# Fitting a nanobody to a hydrophobic patch among charged residues

How does a binder cover a greasy patch when charged side chains stand all around it? This site, on an aminoglycoside phosphotransferase domain-containing protein from Paenibacillus, mixes leucines, a valine and a phenylalanine with lysines, an arginine and a loop bearing aspartates. Burying hydrocarbon is favorable, but stripping water from a charge is costly unless a partner replaces it.

Target sequence: MYLMISLFDDSIYGWYALDIAIAATHAVWWGSPADDRKSKNEFTKQFLKEFLTGYFKHNDLDTYWVRQIPMFMDYRNICSYFWWLNSWDGDESRLSEFQQTAITQAINLIHNGQMFDGCDIQL

Starting nanobody: EVQLQESGGGLVQAGGSLRLSCAASGRTLDFYDMGWFRQAPGKEREFVAEINDDGDSTYYADSVKGRFTISRDNAKNTVYLQMNSLKPEDTAVYYCAAKFFFLKSYDYWGQGTQVTVSS

Predicted complex (target, then binder):
Amino acid sequence: MYLMISLFDDSIYGWYALDIAIAATHAVWWGSPADDRKSKNEFTKQFLKEFLTGYFKHNDLDTYWVRQIPMFMDYRNICSYFWWLNSWDGDESRLSEFQQTAITQAINLIHNGQMFDGCDIQL
Amino acid sequence: EVQLQESGGGLVQAGGSLRLSCAASGRTLDFYDMGWFRQAPGKEREFVAEINDDGDSTYYADSVKGRFTISRDNAKNTVYLQMNSLKPEDTAVYYCAAKFFFLKSYDYWGQGTQVTVSS
Repeated sequence: MYLMISLFDDSIYGWYALDIAIAATHAVWWGSPADDRKSKNEFTKQFLKEFLTGYFKHNDLDTYWVRQIPMFMDYRNICSYFWWLNSWDGDESRLSEFQQTAITQAINLIHNGQMFDGCDIQL
Repeated sequence: EVQLQESGGGLVQAGGSLRLSCAASGRTLDFYDMGWFRQAPGKEREFVAEINDDGDSTYYADSVKGRFTISRDNAKNTVYLQMNSLKPEDTAVYYCAAKFFFLKSYDYWGQGTQVTVSS
């Protein structure tokens, strides 16, 4: 009984961290001032400092989950490219130039064993 | 996990100066507020100075204001305490400490470095 309640609590905290990671990922995609890896990583640091300052005024989250945010951001990026790959259907005309470029970049990152731009930070 | 190592302690005459360093390893300090605390024999550990994660806000205990300066160099992953106009009352073990900028309590502590001020 208590163990199941504890497992549900851990799941809830995972969802909170994932929500923060999704917000950060979208902020990088649409808000980063430059497209290079360093600029996106620095943008993420600044976004998270401001977001977590506000978040912790009214909420609490174990630092274990805070430290997972970069991994969740990386996961969110990977999911976007799998979604686009699945939509490709072998017909390149179904993909925008943006999507084709992003897929090429994703393949290069995976081949090199690197996290996506904006995600390669430590908390 | 953040690992902190203090250095620069020693024996100094009253009125002298000393610079403490705190080297961090394990993680970069980008998201951390840093502090210096001290503990004299038979006394409780007391706050000395704090610098926020960006380095643009500092706070000092009244007993050290105007004499001590905390600074940080995130590129070197190091925090400093410049101690001027030292008094015998400053004799203590000095501890470097770190916390996430959004937390209230310090979670990571160094082993300490002895500062002894002789009259």

All structures here are computed, and each change in binding is a prediction model's judgment of the interface, not a measurement. Residues are numbered sequentially along each chain, without an antibody scheme. Every design mutates the incumbent, the best nanobody so far.

## CDR1 and the lysine-bearing helix

What does F31T do in the binder's CDR1?

Prediction: Affinity is expected to fall sharply. The binder's F31 lies against target K45, K49, Q122 and L123, and with threonine the nanobody has no reliable placement. A small polar side chain probably cannot span that surface.

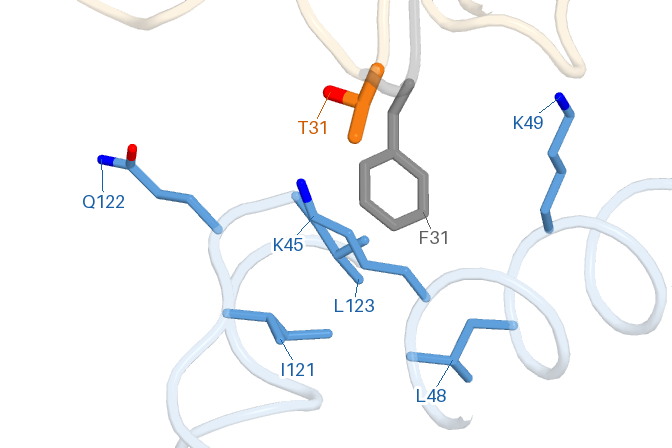
F31T, with the old side chain in gray, the new one in orange and target residues, including K45, K49 and L123, in blue. The close-ups each come from a single predicted structure, whose polar contacts are dashed; the description keeps to bonds found in a majority of the models.

How do D30Y and F31G fare together?

Prediction: The pair brings a large predicted loss. In the incumbent, D30 forms a salt bridge with target K45 and a backbone hydrogen bond to K49. This design removes both that charge and the neighboring ring, and its binding mode is uncertain. Either mutation could be responsible.

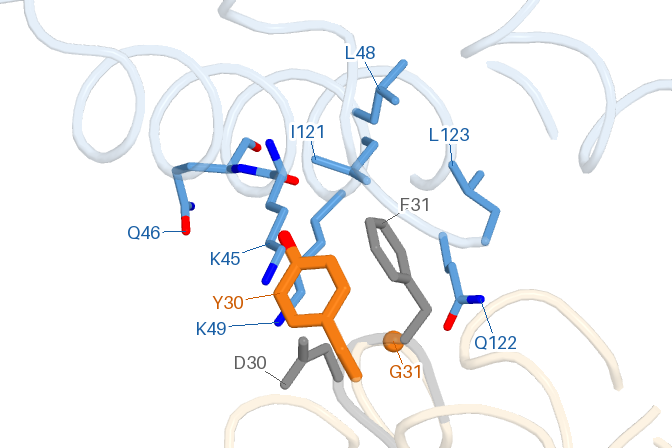
D30Y and F31G laid onto the earlier pose, near target K45, K49 and Q122.

What if D30K reverses the charge?

Prediction: The effect is strongly negative. The modelled complex becomes unreliable, plausibly because an acid paired with target K45 gives way to a lysine that repels it.

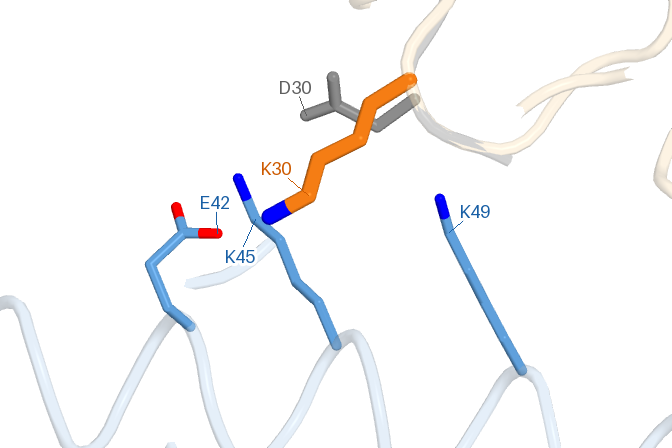
D30K laid onto the earlier pose, beside target E42, K45 and K49.

What follows from combining F31W with Y32E?

Prediction: This design is expected to reduce affinity greatly. It enlarges the ring at binder position 31 and removes the tyrosine that hydrogen-bonds to target R67. No dependable pose emerges, and this design alone cannot separate the two effects.

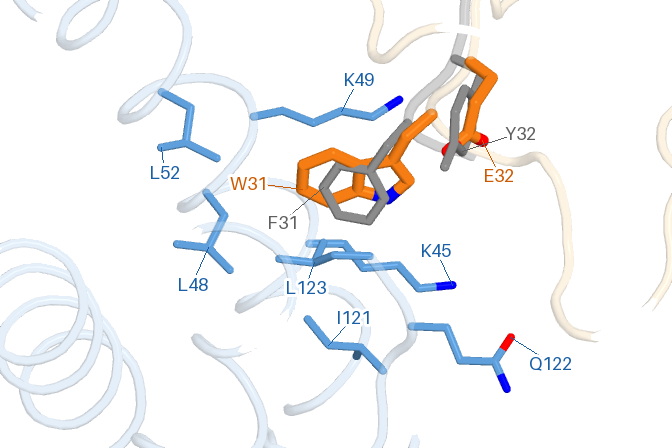
F31W and Y32E near target K45, L48, L52 and L123.

How does F31E behave beside the target's lysines?

Prediction: A large loss is predicted. Glutamate might seem a match for target K45 and K49, but the ring's packing gives way to no trustworthy arrangement. Lysines have long hydrocarbon stems, and this position probably uses those more than the charged tips.

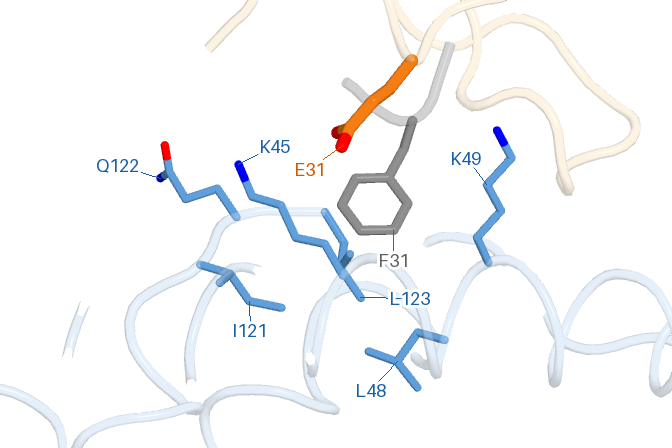
F31E among target K45, L48, K49 and L123.

## Around K49, from CDR2 and CDR1

What happens with D53E in CDR2 and K104G in CDR3?

Prediction: The predicted effect is negative. Binder D53 forms a salt bridge with target K49, whereas K104 has no lasting partner on the target. The mutant cannot be placed with confidence, so either the longer acid or a more flexible CDR3 could be at fault.

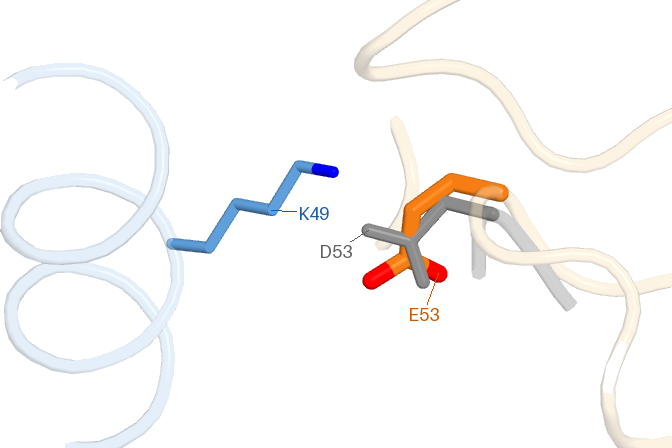
D53E beside target K49.

Where does the neutral amide of F31Q lead?

Prediction: It leads to a large predicted loss. Phenylalanine's contacts with the target helix and chain end are replaced by no convincing pose. Like threonine and glutamate, glutamine lacks the broad, flat face that this spot seems to need.

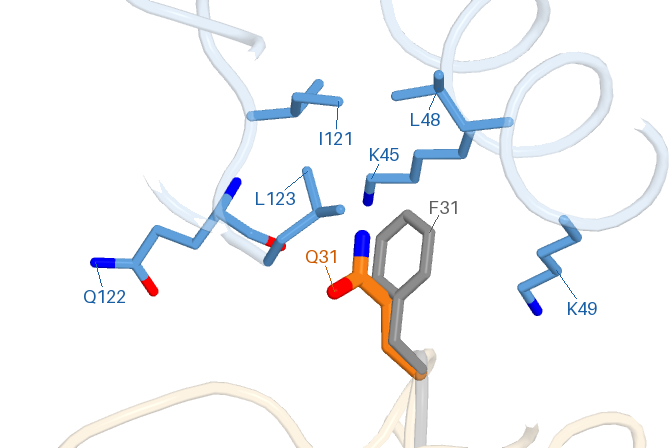
F31Q laid onto the earlier pose, among target K45, K49, Q122 and L123.

And if D53E is paired with D107A?

Prediction: Expected affinity is about unchanged, and the starting nanobody remains the incumbent. Binder E53 rests against target K49 without the former salt bridge, position 107 has no steady contact before or after, and binder L103 gains packing against target F56. This hints that K104G caused the earlier loss, although D107A could be compensating here.

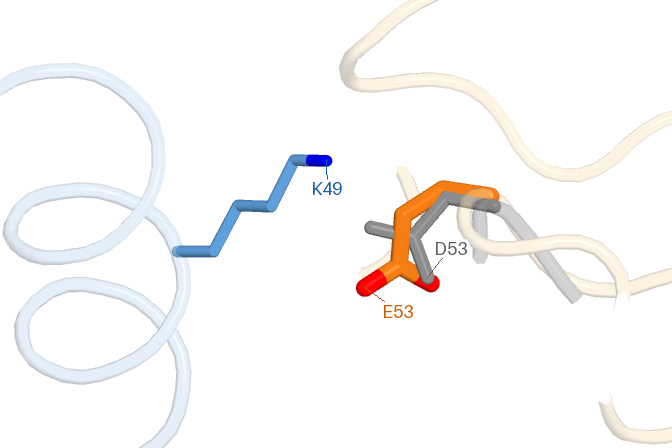
D53E and the side chain of target K49.

What does F31W do by itself?

Prediction: It is expected to enhance affinity, and this design becomes the incumbent. W31 keeps the packing against target K45, K49 and L123, reaches L48 and I121, and hydrogen-bonds to the backbone of Q122. Binder F101 and F102 also gain contacts with target L52 and T63, respectively. The indole probably suits the site by offering a wider aromatic face and an NH donor. The earlier loss with F31W and Y32E now points to Y32E.

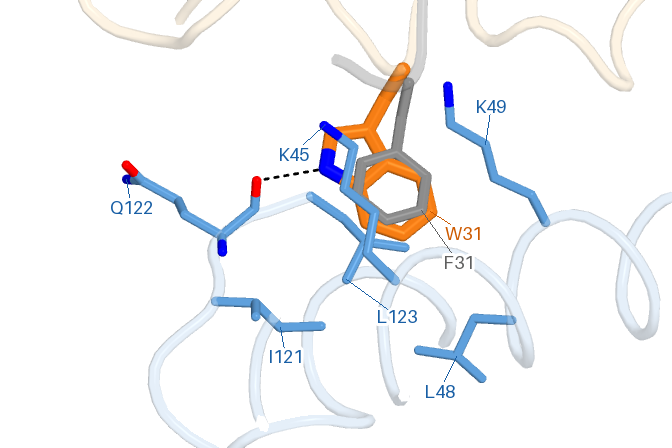
F31W among target K45, L48, K49, I121, Q122 and L123.

## CDR3 and the surface from K49 to R67

With W31 carried forward, what do D53N and Y108F do?

Prediction: Together they give a predicted loss. The binder trades its salt bridge from position 53 to target K49, and its hydrogen bond from position 108 to R67, for glancing contacts. Binder W31 and F101 lose some packing too. Both mutations roughly preserve shape, suggesting that the polar chemistry matters at one position or both.

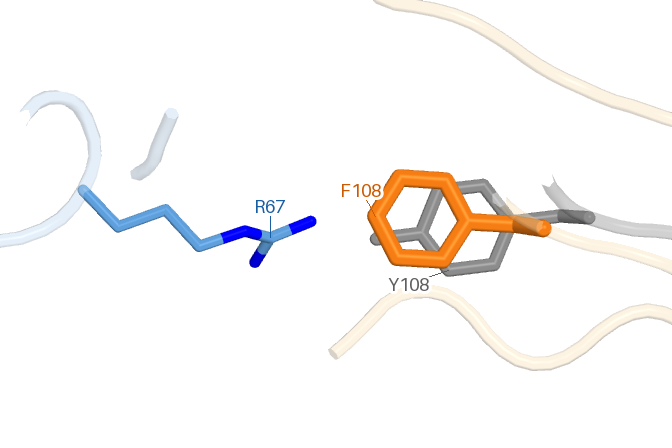
Y108F beside target R67.

How does the interface respond to F101Q?

Prediction: Modelled affinity drops steeply. Binder F101 covers target K49, L52 and T53, while the glutamine version finds no settled pose. An amide is probably a poor substitute for the ring on this partly hydrophobic stretch.

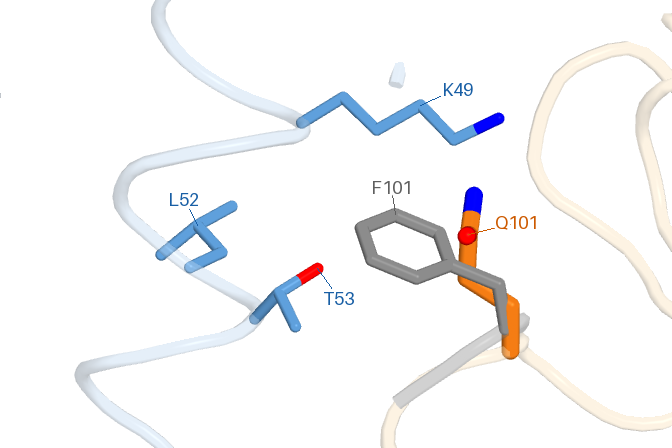
F101Q near target K49, L52 and T53.

What about G26S together with L103F?

Prediction: The predicted effect is strongly negative. Binder G26 only grazes target Q122, as L103 does T63, yet the mutant's placement is unreliable. Such light contacts do not explain the result.

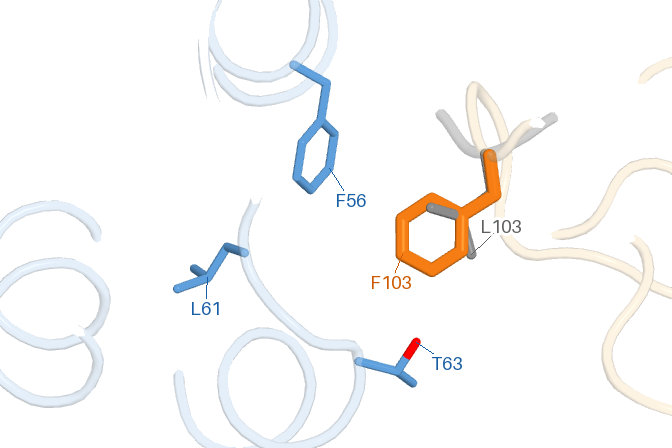
L103F near target F56, L61 and T63.

What comes of exchanging one ring for another with F100H?

Prediction: The mutation is expected to reduce affinity. Binder F100 presses against target T63, R67 and L123, whereas histidine merely brushes them, and binder F102 loses its contact with T63. The smaller, more polar ring seems to fill this space less well.

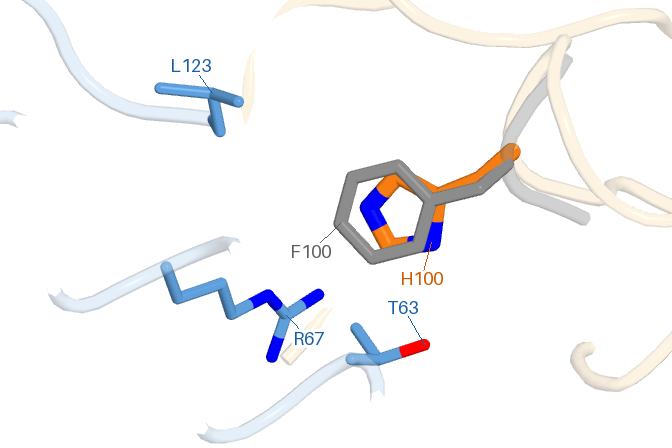
F100H among target T63, R67 and L123.

How does W31F fare alongside K99R?

Prediction: There is a large predicted loss. Restoring phenylalanine removes the indole that reaches target L48 and I121 and bonds to Q122, and no clear pose results. Binder K99 has no steady target contact, but its replacement may add to the cost indirectly.

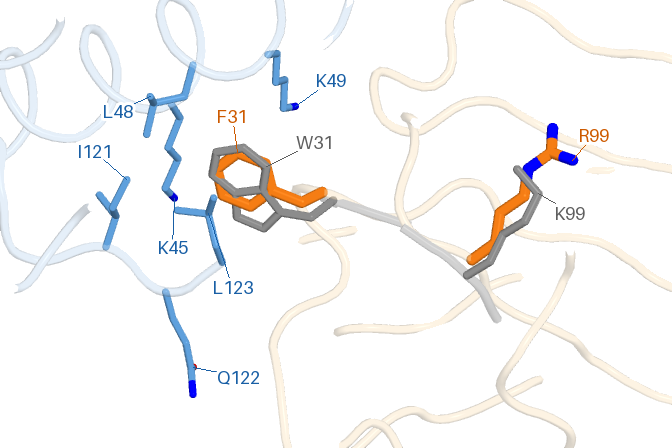
W31F and K99R, with target L48, I121 and Q122 among the residues shown.

## The target's loops and the helix beside them

What happens when R27V removes one positive charge and L103K adds another?

Prediction: The predicted effect is positive, and both mutations join W31 in the incumbent. Binder R27 packs against target R67 despite their like charges, whereas V27 only skims it and gives up a hydrogen bond to the L123 backbone. Where L103 grazes target T63, K103 lies along F56, forms a salt bridge with D60 and hydrogen-bonds to the L61 backbone.

Nearby, binder G26 and T28 gain hydrogen bonds to target R67 and Q122, respectively, while the binder loses D30's salt bridge, Y32's hydrogen bond and W31's contact with I121. Relieved repulsion and the new charge pair are both plausible causes, but neither mutation is tested alone.

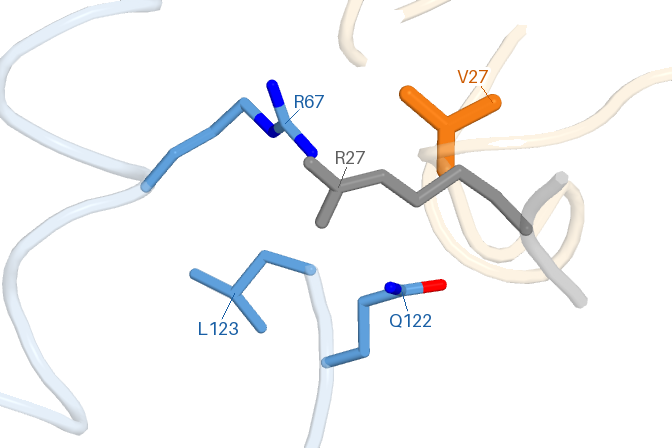
R27V near target R67, Q122 and L123.

What do G26Y and F101N do on this background?

Prediction: They are expected to reduce affinity. Binder Y26 keeps the backbone hydrogen bond to target R67 and adds one to Q122, but T28 loses its bonds to Q122. N101 retains none of the ring's steady packing against target K49, L52 and T53. Gains elsewhere, including D30's salt bridge, apparently do not compensate. The result echoes F101Q, though G26Y may contribute.

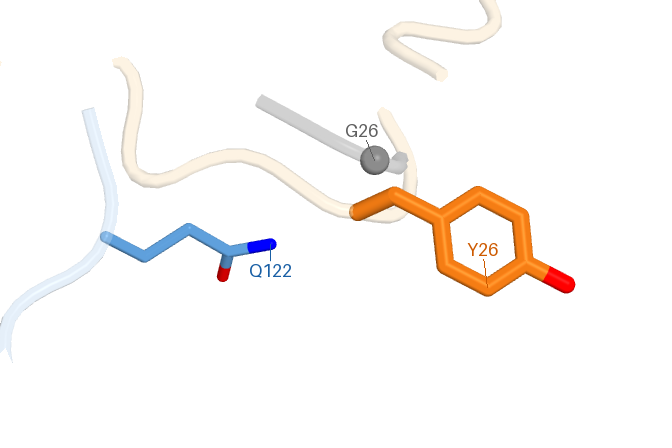
G26Y beside target Q122.

What is the effect of D54W in CDR2?

Prediction: A large loss of affinity is computed. Both aspartate and tryptophan make only faint contact with target K49, so the contacts offer no explanation. Losing longer-range attraction to the target's lysines is one possibility.

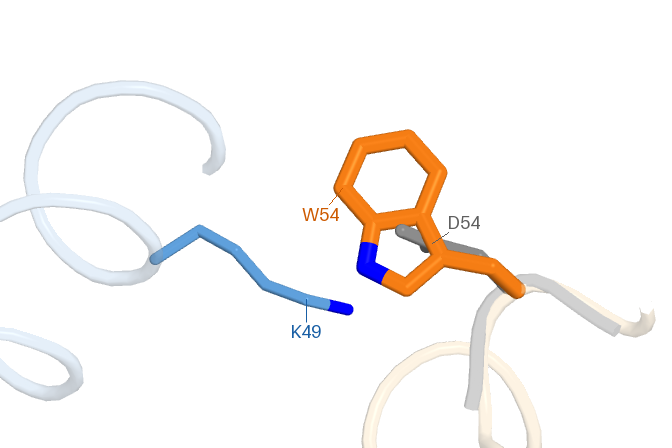
D54W beside target K49.

How does trimming a CDR3 side chain with F102V turn out?

Prediction: It yields a predicted gain and is kept in the incumbent. Binder F102 touches target T53 and F56, while valine keeps only F56. Binder D30 regains its salt bridge with target K45, although F100 and F101 shed some packing. The smaller hydrophobic side chain may let the nanobody settle differently.

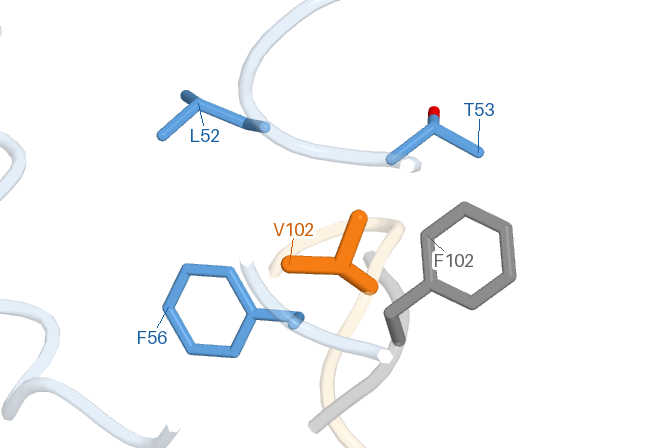
F102V near target L52, T53 and F56.

## The interface as a whole

The best design carries R27V, F31W, F102V and L103K. It shows a large predicted gain over the start, and its modelled interface is moderately confident.

Final nanobody: EVQLQESGGGLVQAGGSLRLSCAASGVTLDWYDMGWFRQAPGKEREFVAEINDDGDSTYYADSVKGRFTISRDNAKNTVYLQMNSLKPEDTAVYYCAAKFFVKKSYDYWGQGTQVTVSS

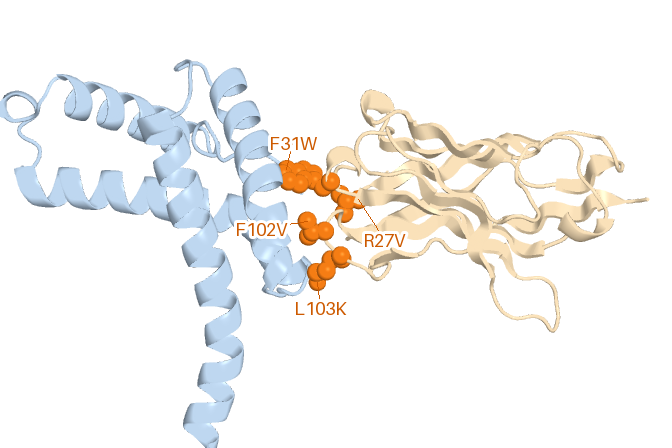
The final complex, with the target in pale blue, the binder in pale orange and side chains that differ from the start as orange spheres.

The predictions favor an aromatic core. Binder position 31 does best with tryptophan, lying among target K45, L48, K49 and L123 and bonding to the Q122 backbone. Phenylalanines suit positions 100 and 101, while a compact valine at 102 is preferred against target F56.

Around that core, they favor complementary charges: binder D30 facing target K45, an acid at 53 facing K49, and D54 retained nearby. They also favor, as a pair, a neutral residue at 27 beside target R67 and a lysine at 103 reaching target D60. They argue against polar replacements for the rings at 31, 100 and 101, a positive charge at 30, glutamate at 32 and tryptophan at 54.